Mutations in a nanobody designed against a colicin E3/pyocin S6 family cytotoxin

The target was a colicin E3/pyocin S6 family cytotoxin from Bacillota, or possibly one domain of it.

Target sequence: MRIFNVQKQESVVWKSFDSVRGTDRKSAGFGRDKRYYEWDHTHNDIEVYDNKGRHLGSMNPETGEMYKSKVEGRKIDI

Starting nanobody, numbered sequentially along the chain: QVQLVESGGGLVQAGASLRLSCAASGSISSIRILVLGWYRQAPGKQRELVAAIAVKDDYTNYADSVKGRFTISRDRAKNMVYLQMNSLKPEDTAVYYCNFLYLSGGVIKHSWGQGTQVTVSS

Predicted structure:
């Protein structure tokens, strides 16, 4: 099991993304390639969502590598 | 496509310093670089992150084992990334890789150099 020790404020990957005003969410990219990112305090990782808010998986906050697959049906409101 | 070339490795005694350089070339203006970093891999071990810098705000972070001894920096005009390594220990012996984390078509990708060997003898 991977448990990442980096805190949100220490994650260079997290800090590299664009802020979404009024939220704790981050984003990067444009149009249909836009992705949304949310910090997962349970696993200390980054949850990744597509431009329509569909879950794509979880990202290592130290390296930016995807390390867990998507959870079917998991969504966020865009 | 981004090409990365590391230099500055070598054989040194414990306590010495080395400065690694990473030159980036190619289609840099056509991609969004997110994070610049240095990784290392010792024989029989997994590759580990050593130091990283976020392009957006120059925030840096370091592996606990190198904090206070290593400094990442960059020269934006020359597309260069550096790792100043002070107070080297035998445990720092590894191949060091420069890494660019970048966004391409909605996907986050890594570009890697070929690596430069650092050997620290006791």
């Amino acid at each position: 099991m991977r448990i990442f020790n980096v805190q949100k404020q220490e994650s260079v990957v997290w800090k590299s993304f664009d802020s979404v005003r009024g939220t704790d969410r981050k984003s990067a990219g444009f149009g249909r390639d836009k992705r949304y990112y949310e910090w997962d305090h349970t696993h200390n990782d980054i949850e990744v969502y597509d431009n329509k808010g569909r879950h794509l998986g979880s990202m290592n906050p130290e390296t930016g590598e995807m390390y867990k697959s998507k959870v079917e049906g998991r969504k966020i409101d865009i | 496509q981004v090409q990365l070339v590391e230099s500055g490795g070598g054989l040194v005694q414990a306590g010495a310093s080395l400065r690694l350089s990473c030159a980036a070339s190619g289609s840099i203006s056509s991609i969004r670089i997110l994070v610049l970093g240095w990784y290392r891999q010792a024989p029989g071990k997994q590759r580990e992150l050593v130091a990283a810098i976020a392009v957006k705000d120059d925030y840096t972070n370091y592996a606990d084992s190198v904090k206070g001894r290593f400094t990442i920096s960059r020269d934006r005009a020359k597309n260069m990334v550096y790792l100043q390594m002070n107070s080297l220990k035998p445990e720092d012996t590894a191949v060091y890789y420069c890494n660019f984390l970048y966004l391409s078509g909605g996907v986050i990708k890594h570009s890697w150099g070929q690596g430069t060997q650092v050997t620290v003898s006791s």

All structures and effects reported here are predictions from a structural model, plausible but not verified by measurement.

Y59W in CDR2 likely made the nanobody a looser binder than the starting design, the initial running best. Y59 had packed against target E10, V12 and K15 and hydrogen-bonded to the backbone of Q9. Tryptophan touched all of these but lost the hydrogen bond. Binder R32 also lost its bond to the target S16 backbone, and binder Y39 left target T63, suggesting that the larger ring shifted the fit.

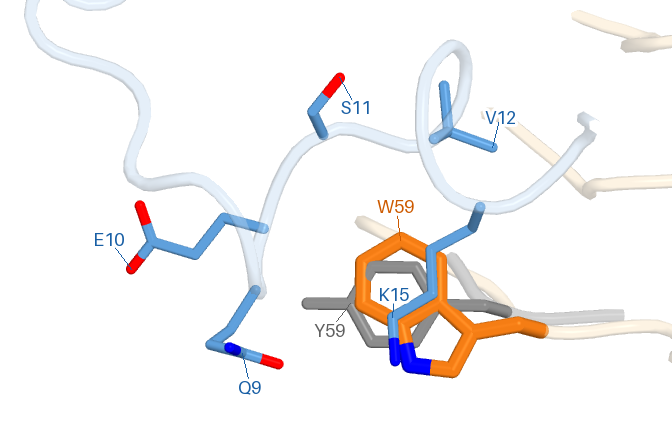
Y59W beside target Q9, E10, S11, V12 and K15, with the old side chain gray, the new one orange and target residues blue. Throughout, dashed lines are the polar contacts of just the one model drawn; the description keeps to bonds found in a majority of the models.

Given S30G/K56A/L103I, the variant was expected to fall far short of the running best. Alanine removed the salt bridge from CDR2 residue K56 to target D18. Position 30 in CDR1 had no steady contact either way, and position 103 in CDR3 stayed against target A28. Binder L34 gained packing on target F17 and binder D57 a salt bridge to K15, but the R32 bond to the S16 backbone was lost. The missing polar contacts may have mattered, although no mutation was isolated.

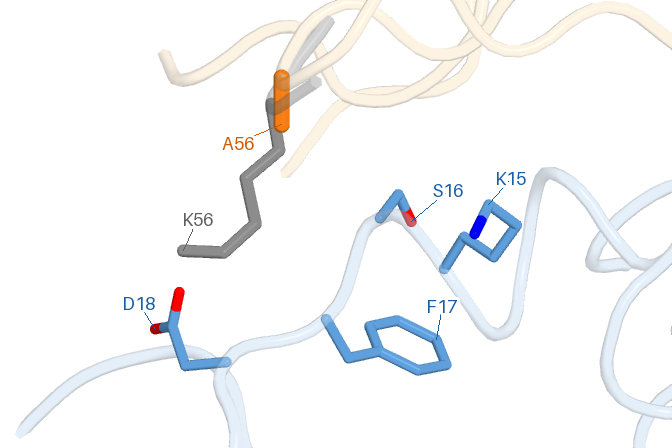
K56A with target K15, S16, F17 and D18.

For mutant Y59F/G106P/H110N, predicted binding was enhanced, and it became the running best. F59 kept the ring packing on target E10, V12 and K15 but lacked the bond to Q9. In CDR3, proline packed on target D33, which glycine had only grazed, while N110 kept the bond to the T63 backbone and gave up packing on E65. Framework Y39 again left target T63. The gain could not be assigned to any one mutation.

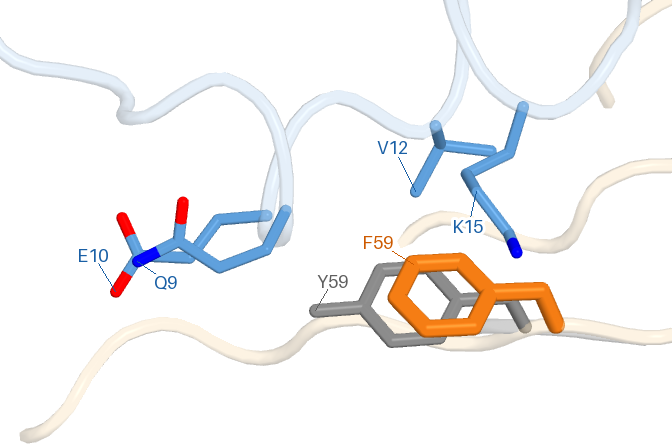
Y59F with target Q9, E10, V12 and K15.

With A52I/L101Y, predicted affinity was greatly diminished versus the running best. A52 in CDR2 had rested on target V12, and L101 in CDR3 on V13 and G64. The model could not place the variant with confidence, so its contacts were unknown. Both mutations added bulk facing the target's helical valines, and either may have prevented a close approach.

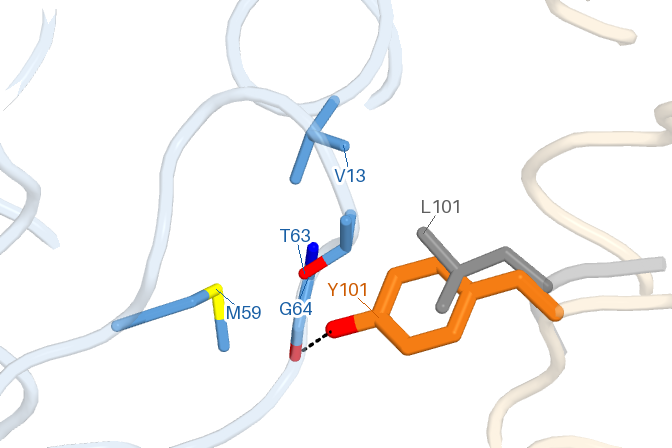
L101Y with target V13, M59, T63 and G64.

D57N likely made the nanobody a tighter binder, and it was carried forward. The CDR2 aspartate had only brushed target K15, whereas asparagine hydrogen-bonded to its backbone. An amide can donate a hydrogen bond to a backbone carbonyl, which a charged carboxylate cannot, and this probably explained the gain from a side chain of nearly the same size.

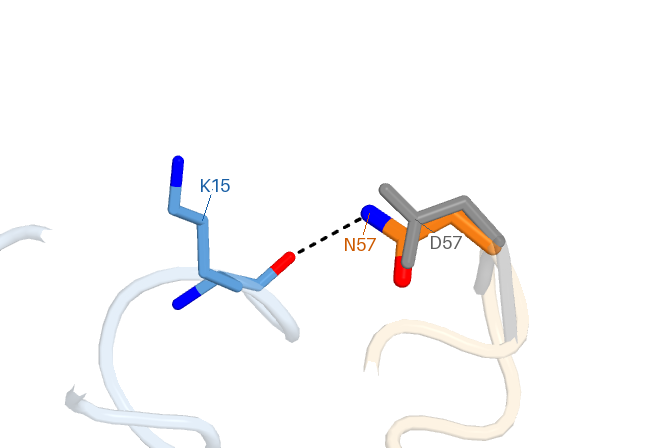
D57N with target K15.

Given I53L/F59L/P106T, the variant was expected to bind far less well than the running best. I53 in CDR2 had lain at the edge of target V12, F59 had covered E10, V12 and K15, and P106 had met D33. No reliable binding arrangement emerged. Loss of the flat ring at 59 was a possible cause, but so were altered branching at 53 and the removal of proline from CDR3.

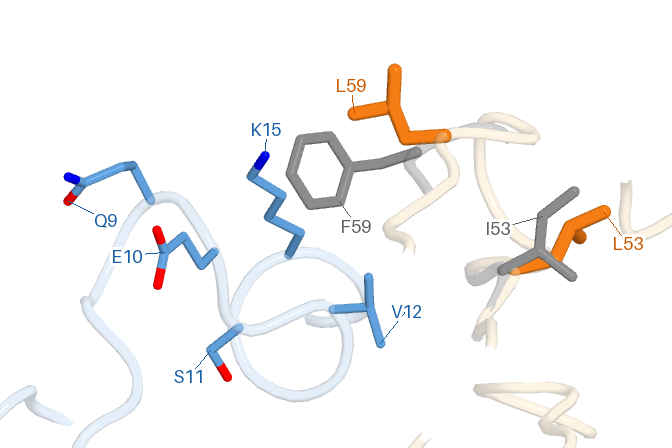
F59L and I53L with target Q9, E10, S11, V12 and K15.

For mutant N61Y, predicted binding was preserved, and the running best was unchanged. N61 in CDR2 had packed on target E10 and hydrogen-bonded to its backbone. Tyrosine lost that bond but packed on both E10 and V12, so broader surface contact apparently made up for the polar one.

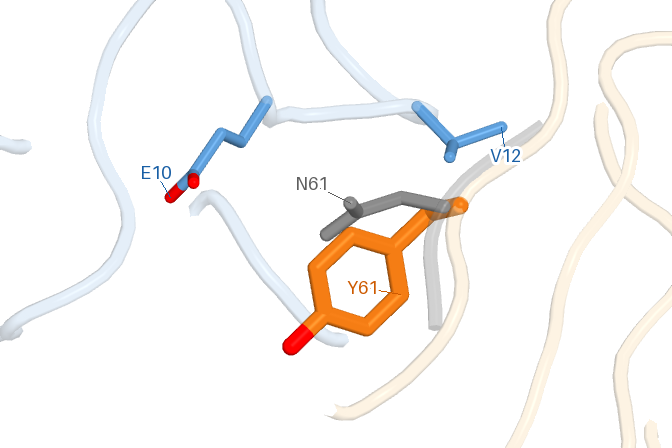
N61Y with target E10 and V12.

With K56N/S104Y, predicted affinity stayed near that of the running best, and neither mutation was kept. N56 gave up the salt bridge to target D18 and instead packed on S16 and bonded to its backbone. Position 104 in CDR3 had no steady contact as serine or tyrosine. The salt bridge thus seemed replaceable when another polar contact took its place.

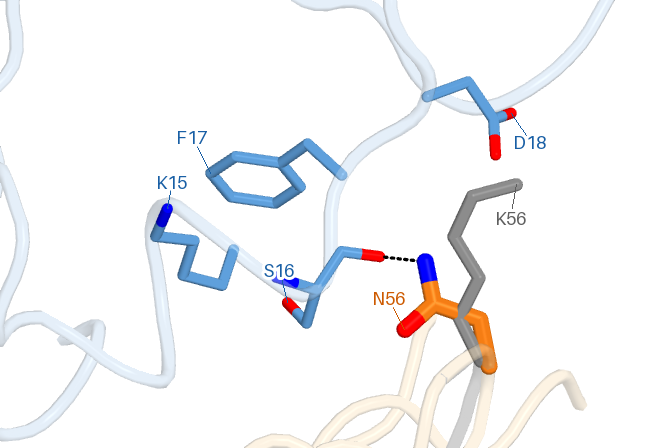
K56N with target K15, S16, F17 and D18.

F59M likely made the nanobody a looser binder than the running best. Methionine still packed on target E10, V12 and K15, but binder N61 lost both its packing and its hydrogen bond with E10, and framework L49 left target E62. A flexible chain may have supported the neighboring contacts less well than a rigid ring.

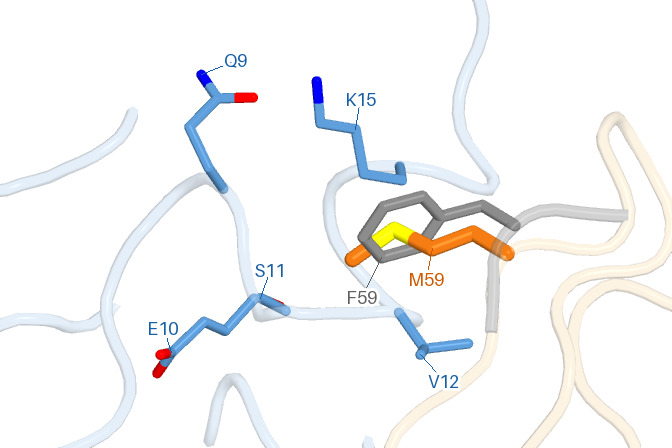
F59M with target Q9, E10, S11, V12 and K15.

Given V35A/I108V, the variant was expected to roughly equal the running best, and it was not adopted. V35 in CDR1 had packed on target V12 and V13, whereas alanine only skimmed V12. In CDR3, V108 kept target F17 and exchanged Y37 for M59, while binder L101 lost contact with target G64. These positions appeared to tolerate smaller nonpolar side chains, at least in combination.

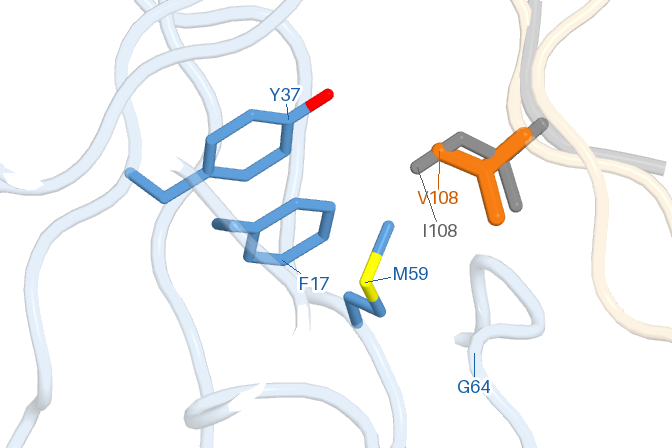
I108V with target F17, Y37, M59 and G64.

For mutant F59E/L101W, predicted binding was sharply diminished. The model gave no dependable complex to compare with the former packing of F59 on target E10, V12 and K15 and of L101 on V13 and G64. Glutamate would have put a negative charge near target E10 and nonpolar V12, and tryptophan may have overfilled the space beside V13. Either could have accounted for the loss.

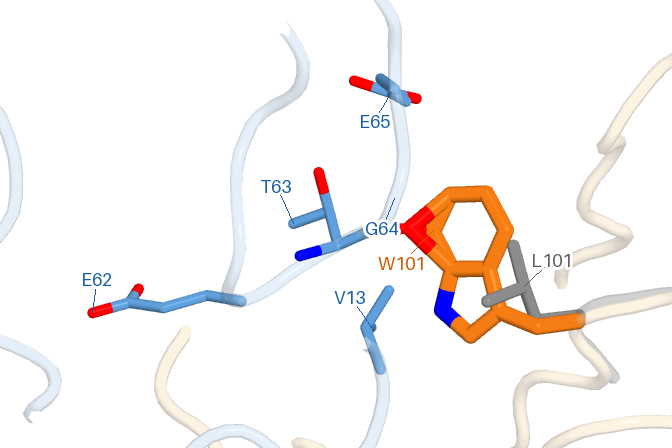
L101W with target V13, E62, T63, G64 and E65.

With L34I/I53L/L101H, predicted affinity fell far below the running best. Position 34 in CDR1 remained marginal to target S16 and F17, as did position 53 to V12. H101 left target V13 and G64 to pack on T63 and bond to its backbone, while binder N110 lost its own bond there. Binder L49 left target E62, binder I108 moved from Y37 to M59, and binder K56 gained a bond to the F17 backbone. Trading nonpolar packing on V13 for a polar contact may have been costly, although the other mutations could have contributed.

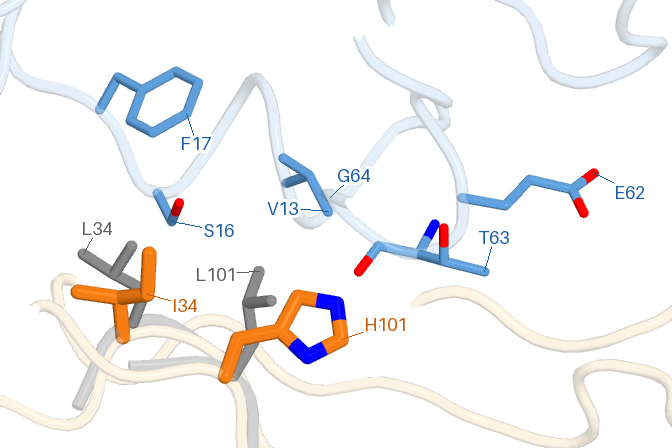
L101H and L34I with target V13, S16, F17, E62, T63 and G64.

P106G likely left the nanobody neither tighter nor looser, and proline was retained. The restored glycine made only glancing contact with target D33 and R35, and binder N110 lost its bond to the T63 backbone. Neither the packing on D33 nor that bond seemed essential here, which suggested that the earlier gain from Y59F/G106P/H110N owed more to the other two mutations.

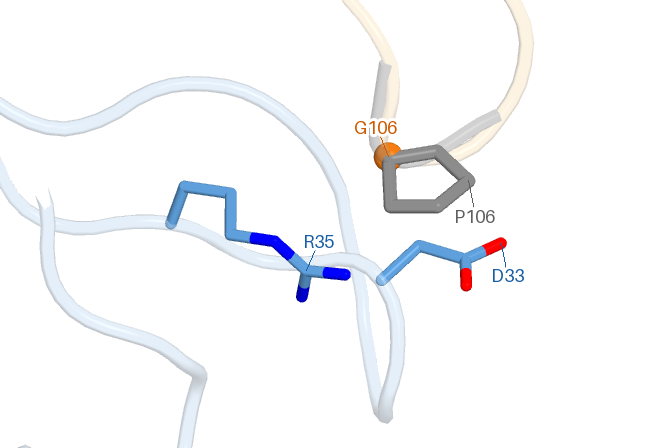
P106G with target D33 and R35.

Given S30G/Y102L, the variant was expected to surpass the running best, and it took that place. Neither position 30 in CDR1 nor position 102 in CDR3 touched the target steadily before or after, so contacts did not explain the gain. An effect on loop shape was possible. The result also made S30G a less likely cause of the loss with S30G/K56A/L103I.

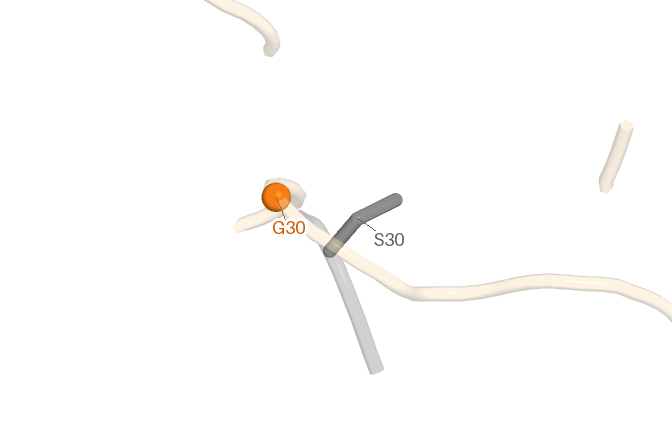
S30G, with no target residue close enough to be drawn.

For mutant L34F/I53L/P106L, predicted binding was strongly diminished. F34 packed on target S16, F17 and A28, where leucine had only grazed S16 and F17. Position 53 stayed marginal to target V12, L106 kept the contact with D33, and binder I108 added target M59. Despite the extra packing, binder R32 lost its bond to the S16 backbone. The new ring may have displaced it, but I53L, shared with two earlier unfavorable variants, was also suspect.

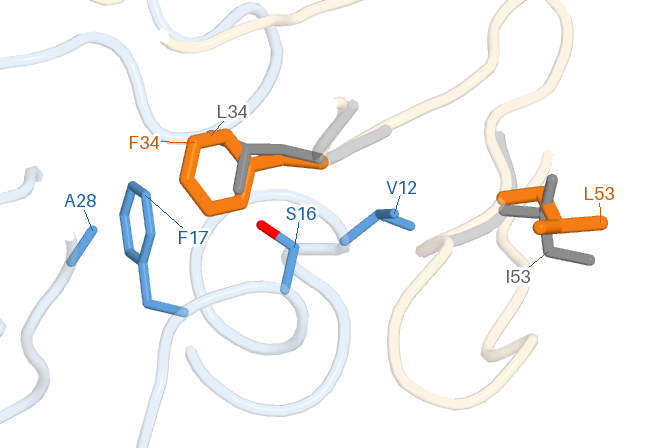
L34F and I53L with target V12, S16, F17 and A28.

With L34A/A54D/T60L, predicted affinity was much lower than that of the running best, and the model did not settle on a trustworthy complex. A54 in CDR2 had packed on target S16, while L34 had lightly touched S16 and F17, and T60 in CDR2 had skimmed V12. Aspartate may have been too large or too costly to bury against the helix, though its effect could not be separated from the others.

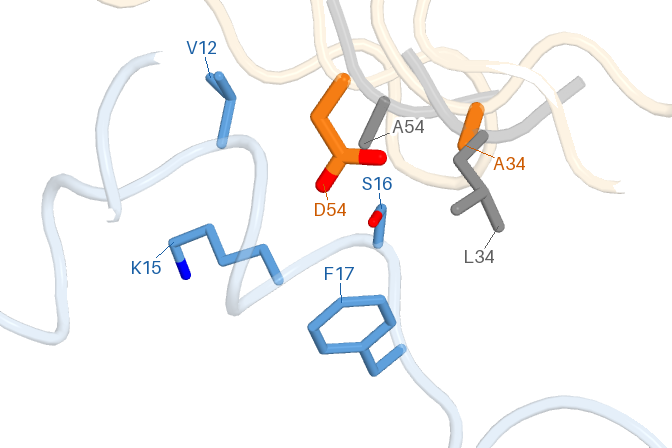
A54D and L34A with target V12, K15, S16 and F17.

L101F likely made the nanobody a much looser binder than the running best. Phenylalanine kept the packing on target V13 and G64 and also reached F17, as did binder L34. However, the bond from binder R32 to the target S16 backbone disappeared. This single mutation suggested that a ring fitted poorly at 101 even when it added contact, consistent with the variants carrying tyrosine, tryptophan or histidine there.

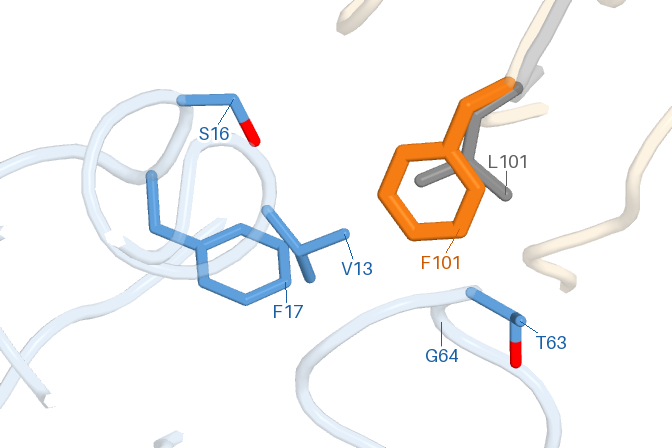
L101F with target V13, S16, F17, T63 and G64.

Given I53P, the variant was expected to fall far short of the running best. Isoleucine had made only slight contact with target V12, yet with proline no credible placement was found. Proline lacks a backbone NH and restricts the chain, so it may have distorted the stretch that positions binder A52 and A54 against the target helix.

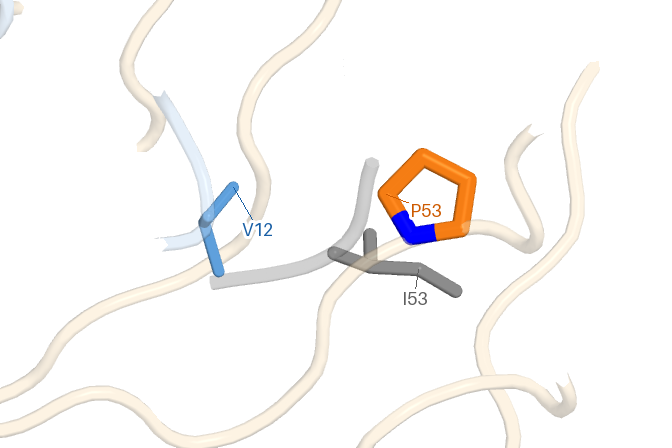
I53P with target V12.

The best design overall carried S30G/D57N/Y59F/Y102L/G106P/H110N. It was predicted to bind far better than the starting design, with a confidently modelled interface.

Final sequence: QVQLVESGGGLVQAGASLRLSCAASGSISGIRILVLGWYRQAPGKQRELVAAIAVKNDFTNYADSVKGRFTISRDRAKNMVYLQMNSLKPEDTAVYYCNFLLLSGPVIKNSWGQGTQVTVSS

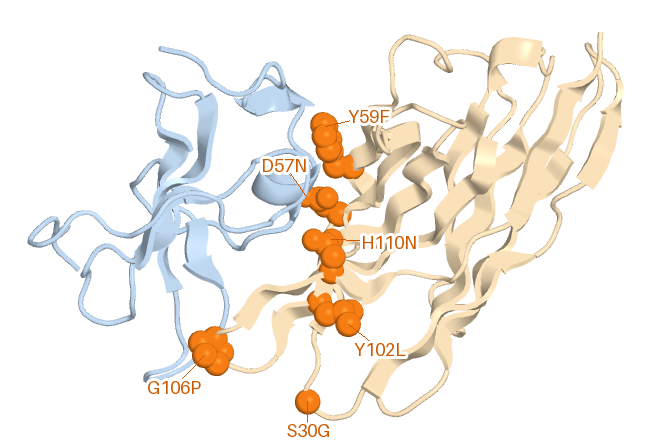
The final complex, with the target pale blue, the binder pale orange and side chains that differ from the start shown as orange spheres.

Overall, the predictions favored close, mostly nonpolar packing on the target's helical residues between E10 and S16. Binder V35, A52 and F59 met target V12, A54 met S16, and L101 met V13 and G64. Position 59 appeared to need a six-membered aromatic ring, since tryptophan and methionine each lowered predicted binding, and position 101 did best with leucine. Further out, binder L49 packed on target E62, L103 on A28, P106 on D33 and I108 on F17 and Y37. Smaller side chains were tolerated at 35, 106 and 108.

Around this packing, the predictions favored hydrogen bonds to the target backbone, from binder R32 to S16, N57 to K15, N61 to E10 and N110 to T63, with N110 also bonding to E65. Asparagine at 57 gave the only gain traced to a single mutation, and every variant seen to lose the R32 bond fared worse. Binder R32 and K56 supplied positive charge to target D18, although asparagine at 56 and tyrosine at 61 were acceptable alternatives.

The predictions disfavored rings at binder position 101 and proline at 53. Leucine at 53, extra bulk at 52, alanine at 56, acidic residues at 54 or 59 and replacements of L34 appeared only in unfavorable combinations, so the evidence against each was weaker. Added contact alone did not ensure better predicted binding, particularly when it came at the expense of an existing backbone hydrogen bond.